Interviewer: The target is a type II toxin-antitoxin system VapC family toxin from a Deltaproteobacteria bacterium: MDRRVTSRWLFDTSVYVAVLRDEAFAREFRPRYLRDIPHTHFSSVVAQELLAGARTPRHERQAGALYEPFERARRFVTPSHRVWKETGTLLAALARKQPRLRSKLARGFLNDVLIALSARGIGAAVVTRNGEDFRLIQQFRTFGLDVI

The starting antibody Fv, numbered sequentially along each chain, is: VH: DVQLQESGPSLVKPSQTLSLTCSVTGDSVSSTYWSWIRKFPGNRLEYMGYVSSSGIAYYNPSLKSRISITRDTSKNQYYLDLNSVTTEDTATYYCANNNLRYWGQGTLVTVSA VL: DIVLTQSPATLSVTPGNSVSLSCRASQSIGSNLHWYQQKSHESPRLLIKAASIRMSGIPSRFSGSGSGTDFTLSINSVETEDFGMYFCQQSFRLPFTFGGGTKLEIK

This is the structural model for those sequences.
């Protein structure tokens, strides 16, 4: 394992939502955000979730302000064909382990798998405020996870 | 305020199944994932696995074929079953919550003929 | 598995003096390192989460630092109640793993 690695990060939607909606969290997180942003990538899945959840033009502008710098910096990550295939394989493996869960898998879980496998593909760790689903995904594929 | 309490036998014979119960108060076993950890003589701690809020279990690969972690949401309990035990399974067993902040008091299980 | 190596194995100290306990990870884990205290006949007690965040109710003489692979738990002016075992634990990857521990004892 590489002990000298500069950490690379992929923040999931829960982190960005907290930054936008929780003033105390945003203030507390700001030093880390500024320190880590040069090594952070932005997921197209996260951008999609932020935009889908935007209830006002103001929310939409806030989402854009978060992800547009990463588009310009070419640090935007979109799930590759291989990531989509691996997502299907992981979902099948999970369904075999607990067949009743197949009908209950939410769209949010699919998105979490895409985020995790995208992070894995670029050597980044996932940062999340909501680790339950990512811990489940870790059972099937290795990746670093930071639950804040 | 979350409290966890282990219960079960303190002595188990080799080749048998070690079965423990964790009773949870102050939180629901369906709200998050719940862990089992053991401490061997000599102070070595081993993370054994968890059962998730949806009932899906994770097992440390070192125990994969011998371990089962399940739950009963109506009793607000979760369980550890460890099959085919040997004297090397003698340890203090702890249940703990998802971020390992709240632990039970621990129960010593001795595996001896 | 991520191996956590704690040093020293035993640390003898006179109450009132300050100490530092080391935990080194076999690969980078960011800040996903947690510190526990375990006294005789007690359960582990979470002192510091995420390398540096002191838990509610933990005395301010305890502090944590580090990121990546090298982490330190510092105890400023050790008190008699602080003697016992100290473990580090990582949550970056499954399975979670613990260090081998440092025994803090009276000199």
């Amino acid at each position: 394992m590489d002990r000298r690695v500069t950490s690379r990060w992929l923040f999931d939607t829960s982190v960005y939502v907290a930054v936008l909606r929780d003033e105390a969290f945003a203030r507390e997180f700001r030093p880390r955000y500024l320190r880590d942003i040069p090594h952070t990538h932005f997921s197209s899945v996260v951008a999609q979730e932020l935009l889908a959840g935007a209830r006002t033009p103001r929310h939409e502008r806030q989402a854009g302000a978060l992800y547009e710098p990463f588009e310009r910096a070419r640090r935007f990550v979109t799930p590759s064909h291989r990531v989509w295939k691996e997502t299907g394989t992981l979902l099948a493996a999970l369904a075999r382990k607990q067949p009743r869960l197949r009908s209950k898998l939410a769209r949010g879980f699919l998105n979490d798998v895409l985020i995790a496998l995208s992070a894995r593909g670029i050597g980044a760790a996932v940062v999340t405020r909501n680790g339950e689903d990512f811990r489940l995904i870790q059972q099937f594929r290795t990746f670093g996870l930071d639950v804040i | 305020d979350v409290q966890l309490q282990e219960s079960g036998p303190s002595l188990v014979k080799p080749s048998q199944t070690l079965s423990l119960t964790c009773s949870v108060t102050g939180d629901s076993v369906s709200s998050t994932y719940w862990s089992w950890i053991r401490k061997f003589p000599g102070n070595r701690l081993e993370y054994m696995g968890y059962v998730s809020s949806s009932g899906i279990a994770y097992y440390n690969p070192s125990l994969k074929s011998r371990i089962s972690i399940t739950r009963d949401t109506s009793k607000n309990q979760y369980y550890l079953d460890l099959n085919s035990v040997t004297t090397e399974d003698t340890a203090t067993y702890y249940c703990a919550n998802n971020n390992l902040r709240y632990w039970g008091q621990g129960t010593l299980v001795t595996v001896s003929a | 598995d991520i191996v956590l190596t704690q040093s020293p194995a035993t640390l003898s100290v006179t109450p009132g003096n300050s100490v530092s306990l080391s935990c080194r990870a076999s690969q980078s884990i960011g800040s996903n390192l947690h510190w526990y205290q375990q006294k005789s006949h007690e359960s582990p007690r979470l002192l510091i989460k995420a390398a540096s965040i002191r838990m509610s109710g933990i005395p301010s003489r305890f502090s944590g630092s580090g990121s990546g692979t090298d982490f330190t738990l510092s105890i400023n002016s050790v008190e008699t109640e602080d003697f016992g075992m100290y473990f580090c634990q990582q949550s970056f990857r499954l399975p979670f793993t613990f260090g081998g521990g440092t025994k803090l004892e009276i000199k």

Designer: Every structure and binding outcome here is computed, and none is measured.

Interviewer: Can a design with light S28A and F92W out-bind the starting one?

Designer: No, it is predicted to fall far short, with no reliable binding arrangement. S28 only grazes the target, but F92 in CDR-L3 rests against target A125, G144 and L145, and its backbone hydrogen-bonds to Q138 and L145. Tryptophan may be too bulky there. The start remains the working design.

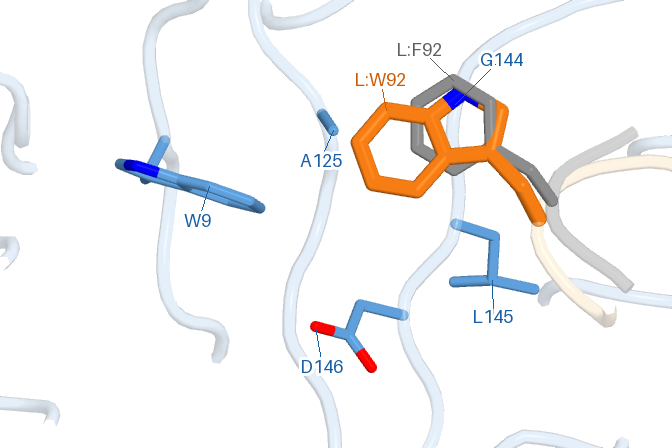
Light F92W near target A125, G144 and L145, with old side chains gray, new ones orange and target residues blue. Only one of the repeated predictions is pictured each time, with dashes for its possible hydrogen bonds; a bond that most other predictions lack is treated as absent in the text.

Interviewer: What's the verdict on heavy S54M and I56Y?

Designer: Unfavourable, with much weaker predicted binding. In CDR-H2, I56 nestles among target L94, K97, Q98, L101 and L136, while S54 skims that patch's edge. Enlarging both could crowd it, though the modelled complex is too uncertain to show that.

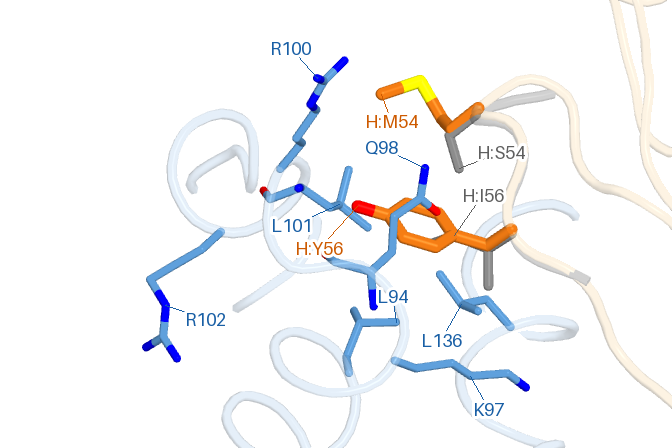
Heavy I56Y and S54M, overlaid on the earlier pose, near target L94, Q98, L101 and L136.

Interviewer: Characterise the effect of heavy Y33H and light L94S.

Designer: Predicted binding suffers badly, and no dependable placement emerges. Heavy Y33 in CDR-H1 lies against target R135, and light L94 against Q138, both on one helix. Histidine and serine offer less nonpolar surface, which may loosen that grip.

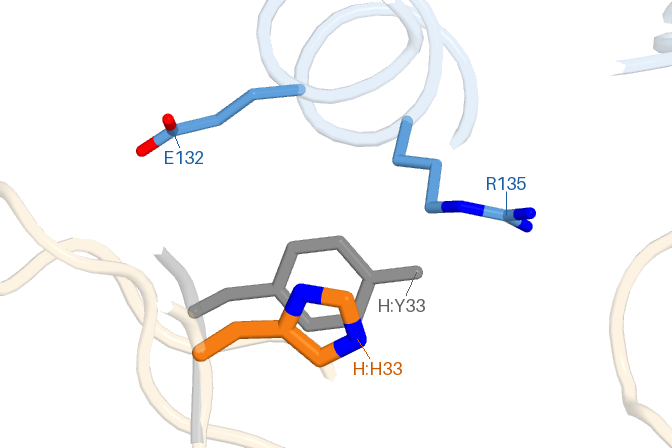
Heavy Y33H beside target E132 and R135.

Interviewer: Briefly, how do heavy S54F and Y58I change binding?

Designer: They erode it severely in the prediction, leaving the docking unresolved. Y58 lays its ring against target Q139, and branched isoleucine cannot offer that flat face. Phenylalanine also adds bulk at 54, so either edit could be responsible.

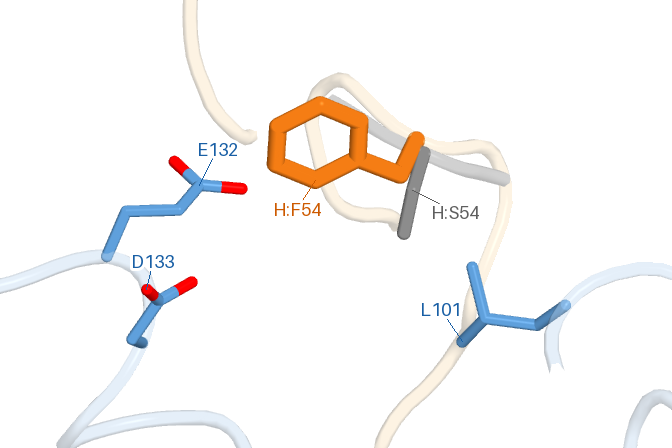
Heavy S54F, overlaid on the earlier pose, near target L101, E132 and D133.

Interviewer: Would heavy Y58L with light N32L bind less well than the working design?

Designer: Yes, far less well, the model predicts, with no trustworthy geometry. The ring beside target Q139 is gone again. Light N32 in CDR-L1 touches target D146, and leucine may be a poor neighbour for that carboxylate.

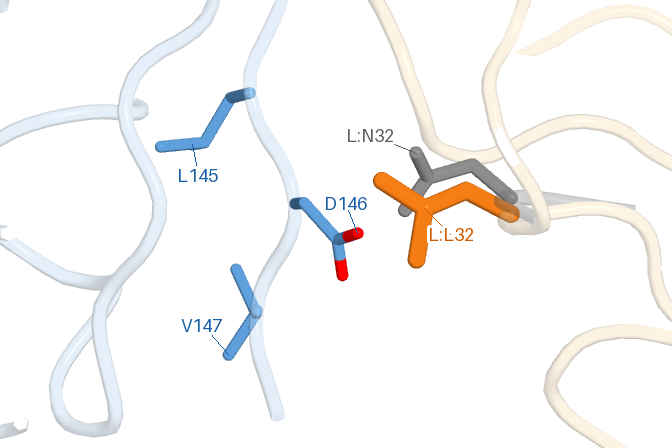
Light N32L, overlaid on the earlier pose, near target L145, D146 and V147.

Interviewer: Can heavy I56T and A57Q, plus light S91E and F96D, beat the working design?

Designer: No, predicted binding drops sharply and the placement becomes uncertain. Light S91 hydrogen-bonds to target R135 through its backbone, and F96 presses against that arginine. Acids might seem good partners, but they are costly to bury and the ring is lost. Threonine also makes heavy 56 more polar beside the target's leucines.

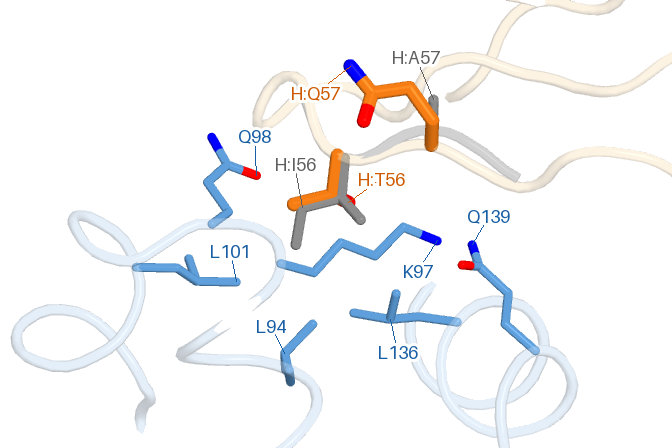
Heavy I56T and A57Q, overlaid on the earlier pose, near target K97, L101, L136 and Q139.

Interviewer: What's the verdict on heavy I56F and light F92I?

Designer: Strongly unfavourable for predicted binding, with no credible complex. Both positions stay hydrophobic, but a ring replaces the branched chain among the target's leucines, and the reverse happens beside target A125 and G144. Shape probably matters at one or both sites.

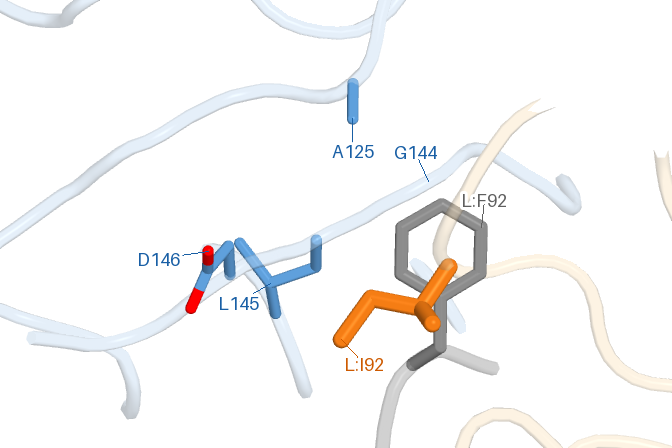
Light F92I beside target A125, G144, L145 and D146.

Interviewer: How would you characterise heavy Y33A with light R93K, L94V and F96R?

Designer: Predicted binding suffers greatly, and the model cannot place the antibody securely. Heavy Y33 and light F96 both lose the rings that meet target R135, and the arginine at 96 could repel it. The side chains touching target F143 and Q138 change too, so the causes are entangled.

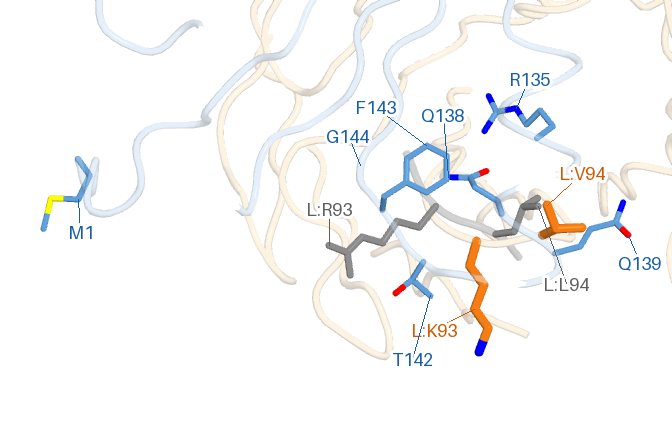
Light R93K and L94V near target R135, Q138 and F143.

Interviewer: What do heavy Y50I and light N32D, R93K and L94K do?

Designer: They greatly weaken predicted binding, leaving no settled arrangement. Heavy Y50 hydrogen-bonds to target Q139 and the backbone of R135, which isoleucine's side chain cannot do. Light D32 would also bring a negative charge close to target D146.

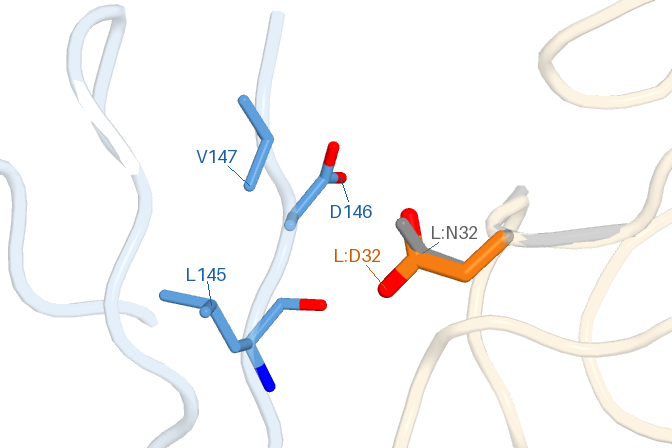
Light N32D, overlaid on the earlier pose, near target L145, D146 and V147.

Interviewer: Would heavy Y33F with light N32T bind less well than the working design?

Designer: No, it is predicted to bind better, and it becomes the working design. Heavy F33 keeps a ring against target R135, and light T32 still touches D146, staying small, polar and uncharged. The backbone hydrogen bond from heavy 33 to target E132 drops out, as does light F92's packing against L145. So the contacts don't explain the gain, and neither edit can take sole credit.

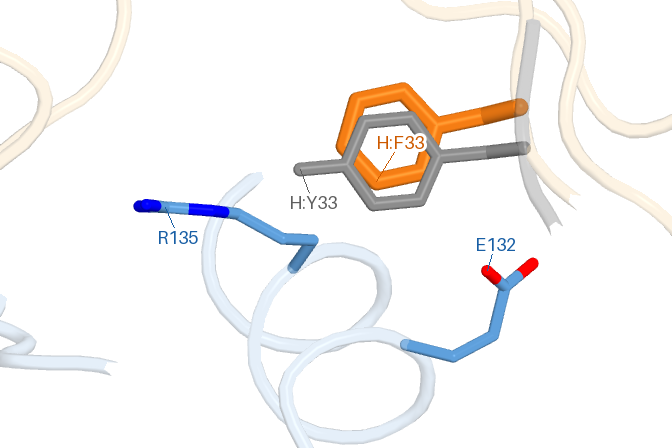
Heavy Y33F beside target E132 and R135.

Interviewer: Can adding heavy I56L and A57L, with light T32S and R93K, improve on that?

Designer: No, it falls far short in the prediction, although the edits look mild. Heavy L56 keeps its neighbours and adds target L94, while L57 only brushes the surface. Light S32, however, hardly reaches target D146, and K93 meets T142 instead of F143. Those light-chain losses may contribute.

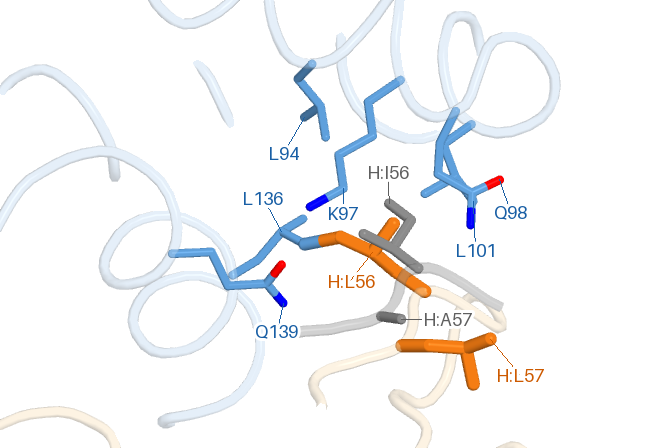
Heavy I56L and A57L near target L94, Q98, L101, L136 and Q139.

Interviewer: What's the verdict on heavy S52H, I56V and A57P with light F92P?

Designer: Unfavourable, with far weaker predicted binding despite new contacts. Heavy H52 hydrogen-bonds to target E132, V56 stays in the leucine patch, and P57's backbone bonds to Q139. Light P92 retains backbone bonds but no longer covers target A125 and G144. Losing that ring may outweigh the gains, or the prolines may strain the loops.

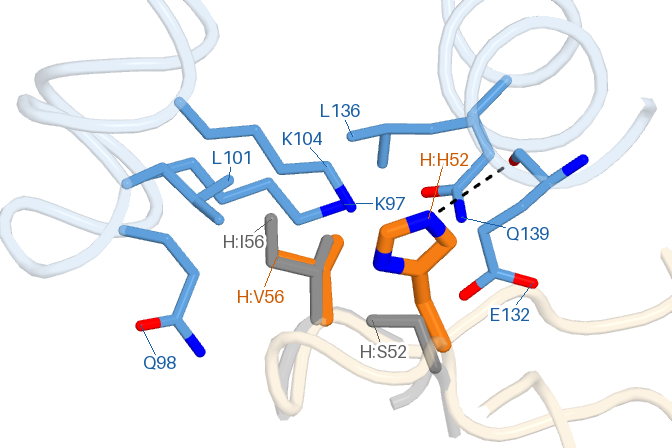
Heavy I56V and S52H near target L101, E132 and L136.

Interviewer: Characterise the effect of heavy G55T and light S31R.

Designer: Predicted binding suffers heavily, and the antibody shifts on the target. Heavy 55 loses its faint touch on target Q98, and threonine may resist a loop shape that glycine allows. Light 31, which had no steady contact, now brings a positive charge near target R35. This pair alone cannot separate the two effects.

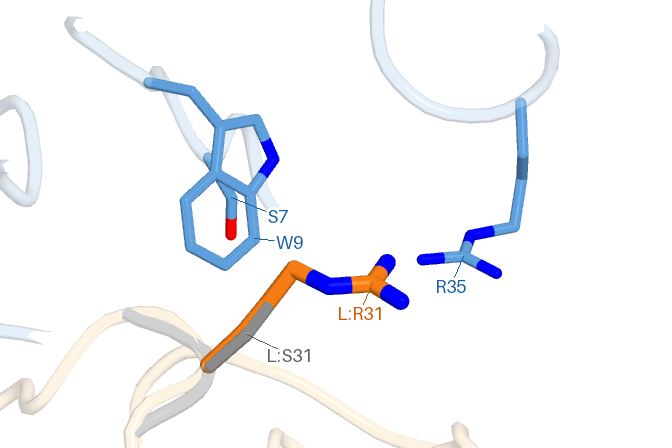
Light S31R near target S7, W9 and R35, with the old binder overlaid on the new pose.

Interviewer: Briefly, how do heavy Y50N and S53R, with light R93D and L94D, change binding?

Designer: They erode predicted binding drastically, and no firm placement survives. Heavy S53 hydrogen-bonds to target E132, and arginine may be too long there despite its complementary charge. Asparagine probably cannot match Y50's reach, and the aspartates strip away surface that met target F143 and Q138.

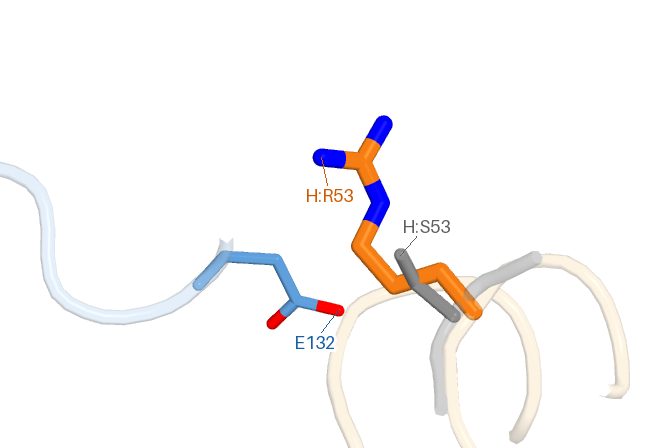
Heavy S53R, overlaid on the earlier pose, beside target E132.

Interviewer: Would heavy F33H, Y50I and S54D, with light S91D, bind less well?

Designer: Yes, much less well by prediction, with the complex poorly defined. Histidine at 33 and isoleucine at 50 again disturb the partners of target R135. Heavy S54, whose backbone now bonds to target Q98, becomes an acid not far from E132, which could add repulsion.

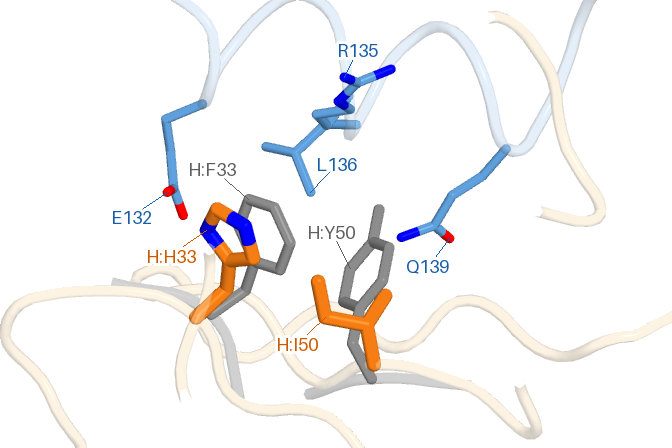
Heavy F33H and Y50I, overlaid on the earlier pose, near target E132, R135 and Q139.

Interviewer: Can heavy Y58F with light S31R, M55L and R93M out-bind the working design?

Designer: Yes, it is predicted to, and all these edits carry forward. Heavy F58 keeps a ring against target Q139, so the hydroxyl seems dispensable. Light M93 touches target G144 as well as F143, plausibly because a flexible, uncharged chain suits that loop. Light L55 makes no steady contact. Light R31 sits near target R32 and R35, so its like charge is tolerable here, which casts suspicion on heavy G55T in the earlier pair. No single edit is shown to cause the gain.

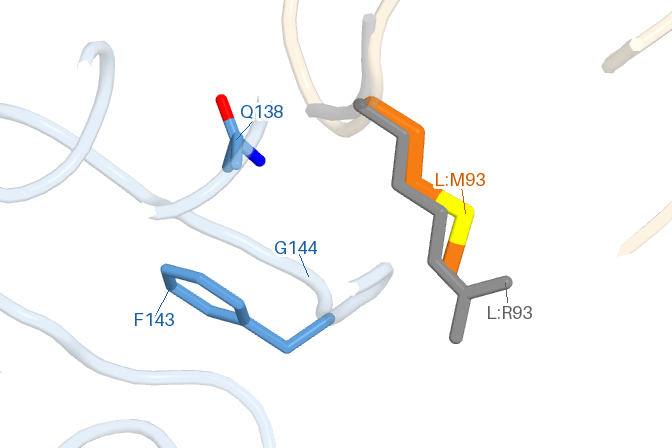
Light R93M beside target Q138, F143 and G144.

Interviewer: Which design comes out best overall?

Designer: That one, with a confidently modelled interface and far better predicted binding than the start. It carries heavy Y33F and Y58F, and light S31R, N32T, M55L and R93M: VH: DVQLQESGPSLVKPSQTLSLTCSVTGDSVSSTFWSWIRKFPGNRLEYMGYVSSSGIAFYNPSLKSRISITRDTSKNQYYLDLNSVTTEDTATYYCANNNLRYWGQGTLVTVSA VL: DIVLTQSPATLSVTPGNSVSLSCRASQSIGRTLHWYQQKSHESPRLLIKAASIRLSGIPSRFSGSGSGTDFTLSINSVETEDFGMYFCQQSFMLPFTFGGGTKLEIK

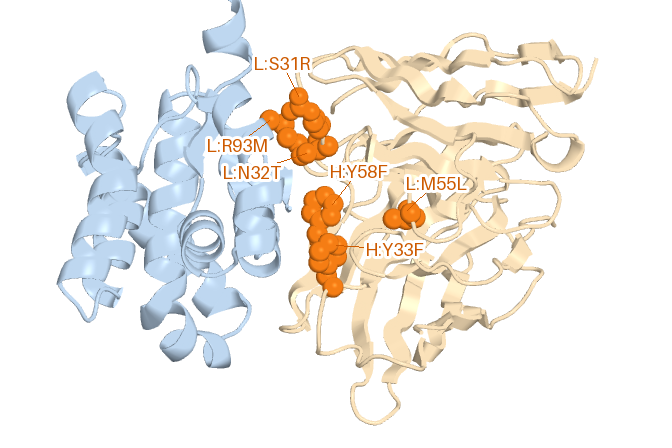
The whole final complex, with the target pale blue, the binder pale orange and changed side chains as orange spheres.

Interviewer: What does this target want from a binder?

Designer: The predictions favour a close fit around the target helix bearing E132, R135, Q138 and Q139. That means rings at heavy 33 and light 96 against R135, tyrosine at heavy 50 for hydrogen bonds, and a ring at heavy 58 against Q139. Heavy T32 and S53 offer small polar partners for E132, and light L94 covers Q138.

On one flank, they favour heavy I56 among the target's leucines. On the other, they favour light F92 against A125 and G144 with its backbone bonded to L145, methionine at light 93 beside F143, and a small neutral residue such as threonine at light 32 beside D146.

They argue against removing those rings, adding bulk at heavy 54 or 56, replacing heavy G55, or putting charges at light 91, 94 or 96. Since the edits always come in groups, each of those warnings is an inference.